Client: The target is a cytochrome b5 heme-binding domain-containing protein, with this sequence: MADKLISAAEVAKHTTAESCWVTLYGKVYDITEFLPSHPGGSKIILQLAGADATEEYDPIHPPGTLEENLKPEALLGSIDPATVEEEAPQKEETKVQSSK

The starting antibody Fv, numbered sequentially along each chain, is: VH: QVQLVQSGAEVKKPGASVKVSCKASGYTATFDQTSWVRQAPGQGIEWMGWIYLNIGATNYAQKVQGRVTMTTDRSTSTAYMDLRSLRSDDTAVYYCARYLSFLIRPSRRFKRELVWGQGTTVTVSS VL: DVVMTQSPLSLPVTLGQPASISCRSSQSLRRYDAPARLNWFQQRPGQSPRRLIYKASYRASGVPDRFSGSGSGTDFTLKISRVEAEDVGFYYCMQSLYLPYTFGGGTKVEIK

Consultant: All the structures and outcomes here come from computation, not from experiment.

Client: Does heavy-chain T30V reduce how well the binder holds onto the target?

Consultant: No, the predicted hold is about the same. This CDR-H1 threonine only grazes target Q47, and valine grazes target I44 and Q47. Swapping a hydroxyl for a methyl probably matters little with so little contact. The starting design remains the current lead.

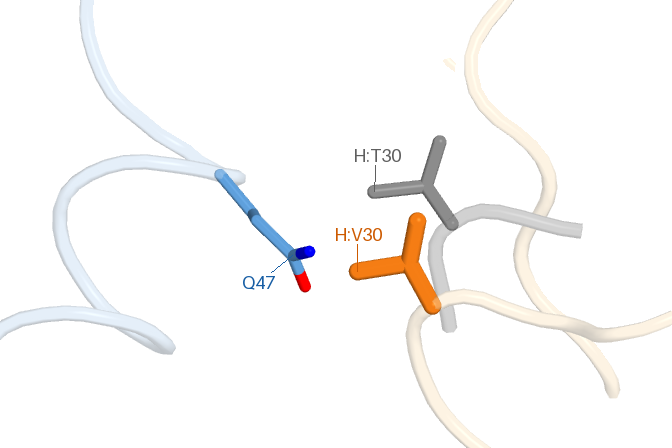
Heavy-chain T30V is shown beside target Q47, with the old side chain gray, the new one orange and the target's residues blue. Only one of the repeated predictions is pictured each time, with dashes for its possible hydrogen bonds; only those that persist from model to model count as bonds in the text.

Client: Assess whether heavy-chain S101H + light-chain R37Y damages binding.

Consultant: It does; predicted binding suffers badly. In the current lead, heavy-chain S101 in CDR-H3 hydrogen-bonds to target E56, and light-chain R37 in CDR-L1 forms salt bridges with target E55 and D58. The candidate has no reliable pose. Histidine may crowd the serine's site and tyrosine lacks arginine's charge, but neither can be blamed alone.

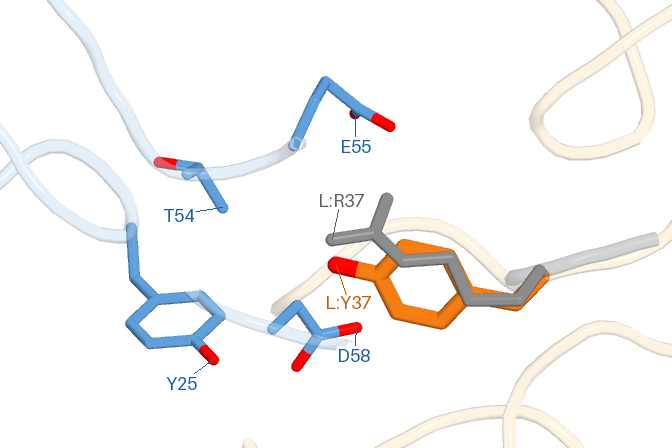
Light-chain R37Y, laid onto the earlier design's pose, is shown with target Y25, E55 and D58.

Client: Is heavy-chain Y99G + R109Y better, worse or the same as the current lead?

Consultant: Much worse, by prediction. Both positions are in CDR-H3, where Y99 rests against target E55 and R109 pairs with target E85. The edits remove a ring and a positive charge, and glycine may also loosen the loop. With no dependable pose for the candidate, these are only possible causes.

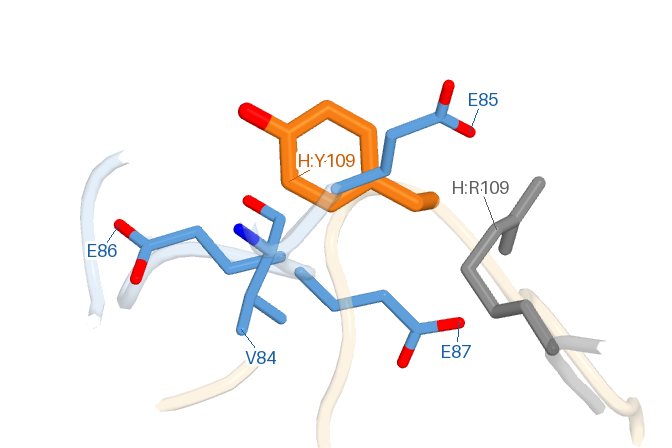
Heavy-chain R109Y, laid onto the earlier design's pose, is shown near target V84, E85, E86 and E87.

Client: Does heavy-chain S101V + R112N enhance binding?

Consultant: No, it sharply reduces predicted binding, and the model cannot place the candidate with confidence. R112 in CDR-H3 normally hydrogen-bonds to the backbone of target D52, lies against E55 and forms a salt bridge with E56. Asparagine is shorter and neutral, while valine lacks the hydroxyl that S101 offers target E56. I infer that these polar links matter, though their shares are unknown.

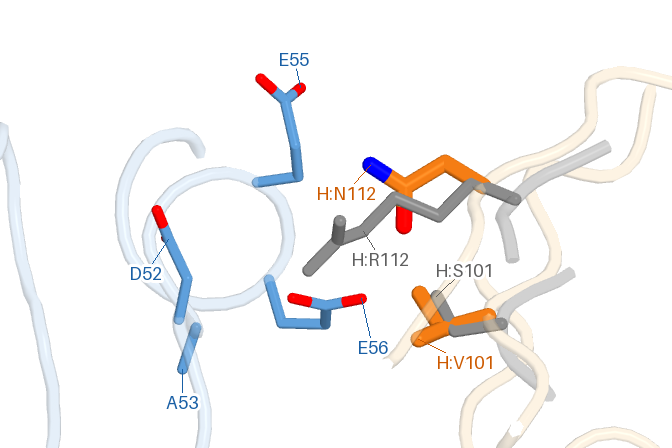
Heavy-chain R112N and S101V, laid onto the earlier design's pose, are shown with target D52, E55 and E56.

Client: Does light-chain Y58G loosen the hold on the target?

Consultant: No, the modelled hold is essentially unaffected. The CDR-L2 tyrosine lies along target E87, A88 and P89, whereas glycine makes no lasting contact. The pose moves, and light-chain R37 gains packing against target D58. Either that compensates or the ring contributes little. The current lead stands.

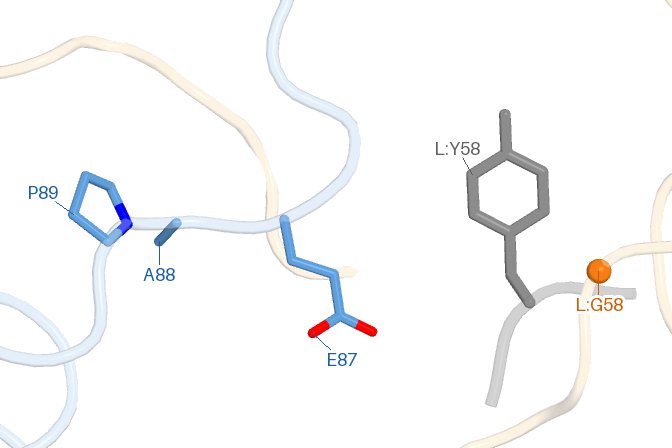
Light-chain Y58G is shown with target E87, A88 and P89.

Client: Assess whether light-chain Y58W + R59L harms binding.

Consultant: It doesn't; predicted binding is stable. Tryptophan keeps the tyrosine's contacts and adds target E86. Next door, arginine only brushes target Q90 and K91, and leucine only brushes A88. Light-chain R37 again packs against target D58. Since neither removing nor enlarging the ring makes much difference, this target loop seems to offer little reward for packing. Neither edit is kept.

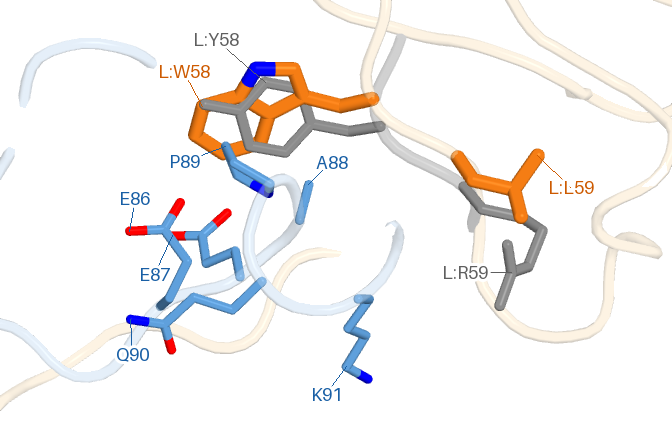
Light-chain Y58W and R59L are shown along the target stretch from E86 to K91.

Client: How does heavy-chain F110G + light-chain R37L compare with the current lead?

Consultant: It is predicted to be worse, and it has no trustworthy pose. Heavy-chain F110 in CDR-H3 covers target L48 and A51, a nonpolar patch that glycine has no side chain to fill. Leucine cannot make light-chain R37's salt bridges to target E55 and D58. The pair doesn't reveal which loss counts.

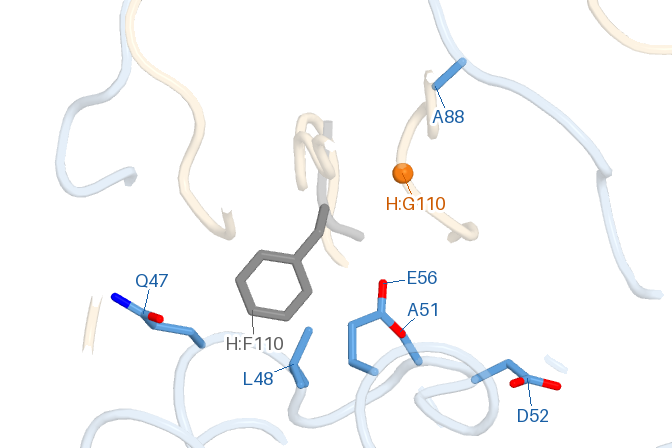
Heavy-chain F110G is shown with target Q47, L48 and A51.

Client: Does light-chain R31G enhance binding?

Consultant: No, computed binding is about unaltered. This CDR-L1 arginine forms a salt bridge with target D58, hydrogen-bonds to the backbone of D58 and H61, and touches P63. Glycine gives all that up, and heavy-chain Y99 loses its packing on target E55. The contacts don't explain why this costs so little. The starting design is still the current lead.

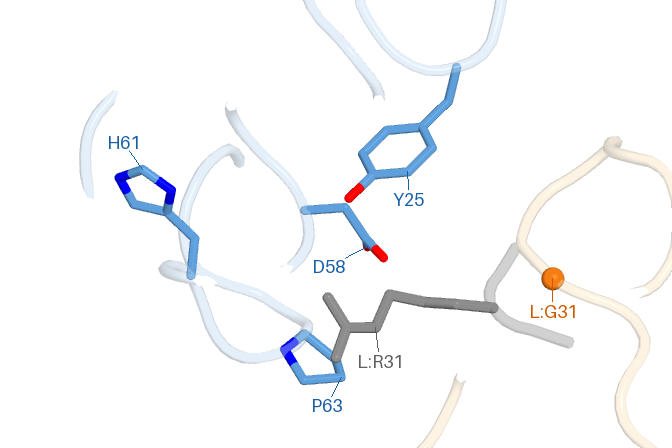
Light-chain R31G is shown with target D58, H61 and P63.

Client: Does heavy-chain F31K + light-chain K55R reduce the hold?

Consultant: Yes, the predicted hold is greatly reduced, and no convincing pose emerges. Heavy-chain F31 in CDR-H1 packs against target I44 and E56, while light-chain K55 in CDR-L2 pairs with target E55. Lysine may put a charge too near the nonpolar I44, or the broader arginine may fit poorly despite keeping the charge.

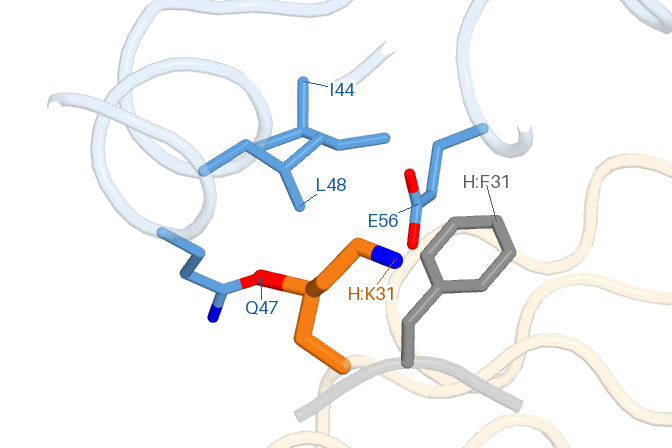
Heavy-chain F31K is shown with target I44, L48 and E56.

Client: Assess whether heavy-chain F31V + light-chain R37G damages binding.

Consultant: It doesn't; predicted binding improves, and this candidate becomes the current lead. Valine keeps the contact with target E56 but lets go of I44, and glycine gives up both of the arginine's salt bridges. In the shifted pose, heavy-chain R112 gains a salt bridge to target E55 and heavy-chain S101 packs against E56, although heavy-chain Y99 loses its packing on E55.

Smaller side chains may let CDR-H3 settle better, but neither edit earns the credit alone. The light-chain R37 bridges are evidently dispensable here, so losing them need not explain the earlier setbacks.

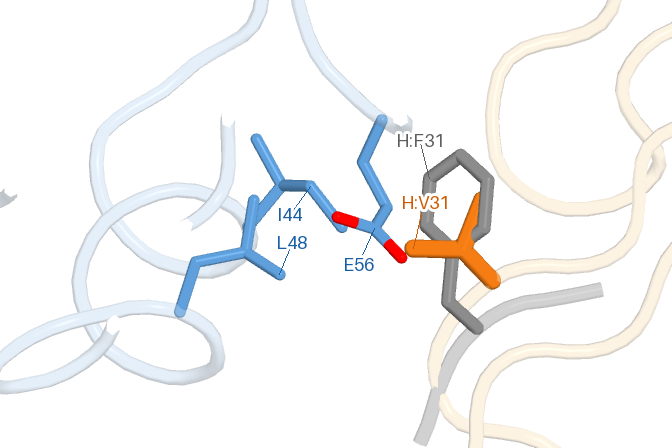
Heavy-chain F31V is shown with target I44, L48 and E56.

Client: Is heavy-chain Y52F better, worse or the same?

Consultant: Better in the predictions, so it joins the current lead. The CDR-H2 tyrosine touches target I60, and phenylalanine reaches both P59 and I60. The pose adjusts, bringing heavy-chain W50 against target I60 and heavy-chain I55 against target I44. Only a hydroxyl is removed, which suggests that this nonpolar surface prefers a ring with no polar group to bury.

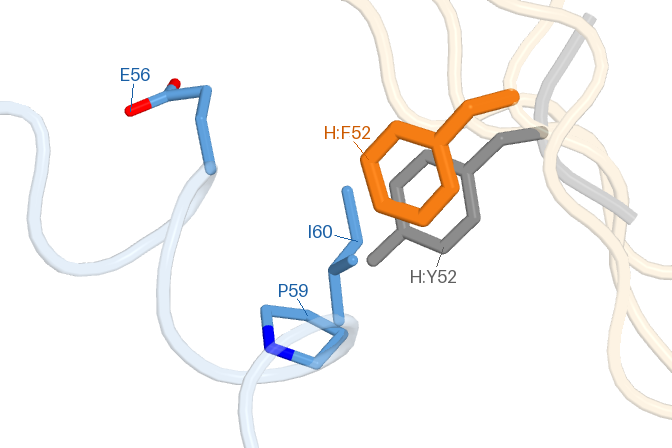
Heavy-chain Y52F is shown with target E56, P59 and I60.

Client: Does heavy-chain Y99R + F110L enhance binding?

Consultant: Yes, it enhances predicted binding, and both edits enter the current lead. Y99, which by now hydrogen-bonds to target E55, gives way to an arginine that packs against it and forms a salt bridge. Leucine retains the phenylalanine's contacts with target L48 and A51 and adds A53. Heavy-chain T30 also comes to rest on target L48. A positive charge suits the glutamate and a branched hydrocarbon suits the nonpolar patch, though either edit could supply the gain.

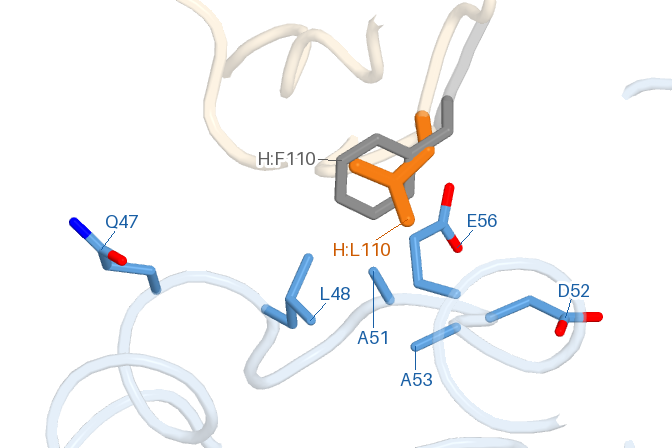
Heavy-chain F110L is shown with target L48, A51 and A53.

Client: Does light-chain R31Y + A34G weaken the hold?

Consultant: Yes, the modelled hold is much weaker. Tyrosine trades the salt bridge with target D58 for packing on P63, and glycine loses the alanine's contact with target Y25. As the pose shifts, light-chain Y58 leaves target E87. Light-chain Y32 meets target Y25 and heavy-chain R108 hydrogen-bonds to the backbone of target L46, but these gains apparently fall short.

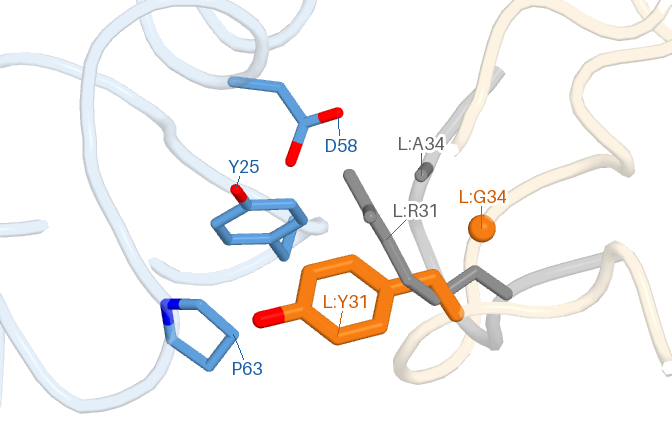
Light-chain R31Y and A34G are shown with target Y25, D58 and P63.

Client: Assess whether heavy-chain E113V + light-chain R31Y hurts binding.

Consultant: It does; predicted binding suffers. Heavy-chain position 113 in CDR-H3 has no persistent target contact with either side chain. The tyrosine loses the bridge to target D58 and packs on Y25 and P63, while the pose moves and light-chain Y32 also meets target Y25. Suspicion falls on the tyrosine, although E113V could act through the loop's shape.

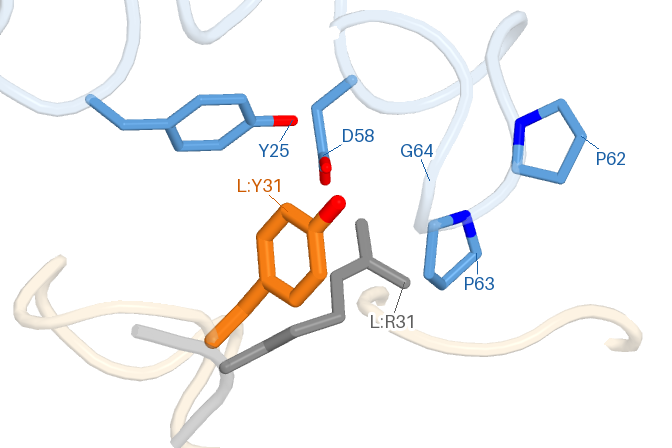
Light-chain R31Y is shown with target Y25, D58 and P63, with the old binder laid onto the new pose.

Client: Is light-chain R31Y + G37R better, worse or the same as the current lead?

Consultant: Worse, as computed. The tyrosine again exchanges the bridge to target D58 for packing on Y25. The restored arginine adds a salt bridge to target E55 where glycine had no contact. In the altered pose, light-chain Y32 packs on target Y25 and hydrogen-bonds to E67, but heavy-chain T30 leaves target L48.

Every candidate with R31Y does worse, though it never appears alone. Glycine was tolerated there in the starting design, so either the ring is disruptive or the bridge to target D58 matters more in the current lead.

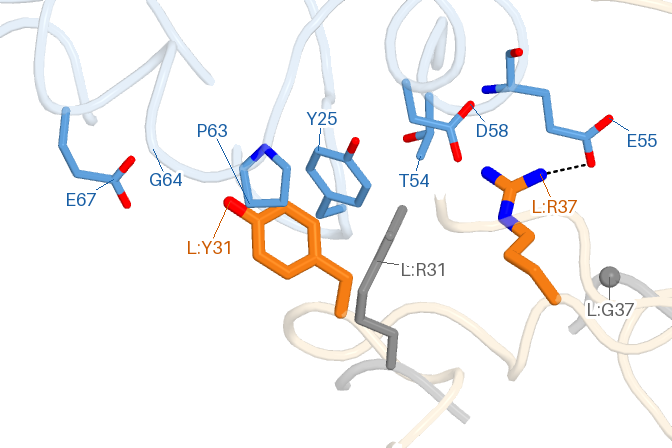
Light-chain R31Y and G37R are shown with target Y25, E55, D58 and E67.

Client: Which design is best overall?

Consultant: The current lead, with heavy-chain F31V + Y52F + Y99R + F110L and light-chain R37G. It has a confidently modelled interface and is predicted to bind far better than the start. Its sequence is: VH: QVQLVQSGAEVKKPGASVKVSCKASGYTATVDQTSWVRQAPGQGIEWMGWIFLNIGATNYAQKVQGRVTMTTDRSTSTAYMDLRSLRSDDTAVYYCARRLSFLIRPSRRLKRELVWGQGTTVTVSS VL: DVVMTQSPLSLPVTLGQPASISCRSSQSLRRYDAPAGLNWFQQRPGQSPRRLIYKASYRASGVPDRFSGSGSGTDFTLKISRVEAEDVGFYYCMQSLYLPYTFGGGTKVEIK

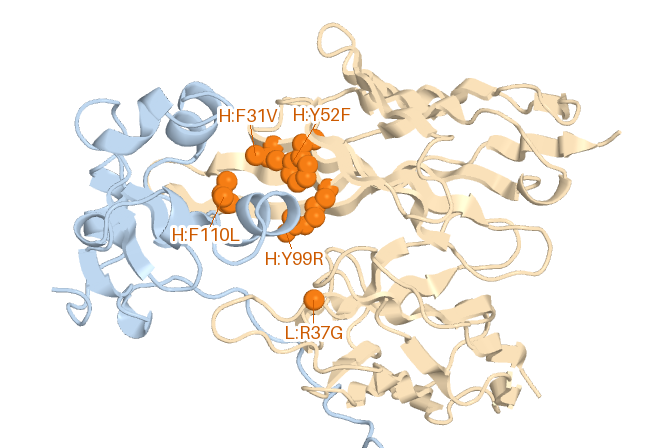
The whole final complex is shown with the target pale blue, the binder pale orange and the side chains that differ from the start as orange spheres.

Client: What does this target want from a binder?

Consultant: The predictions favor positive and polar groups facing its acidic helix. Heavy-chain R99 and R112 and light-chain K55 pair with target E55, heavy-chain R112 and S101 engage target E56, and light-chain R31 meets target D58.

Alongside, they favor nonpolar side chains: phenylalanine at heavy-chain 52, with W50, against target P59 and I60, and leucine at heavy-chain 110 over target L48, A51 and A53. They also favor the pairing of valine at heavy-chain 31 with glycine at light-chain 37. Extra bulk at light-chain 58 brings no clear gain.

With the caution that these edits all came in pairs, the predictions argue against tyrosine at light-chain 31, lysine at heavy-chain 31, glycine at heavy-chain 99 or 110, and replacing heavy-chain S101 or R112. Added contacts alone do not reliably improve predicted binding; the fit of the whole pose seems to count for more.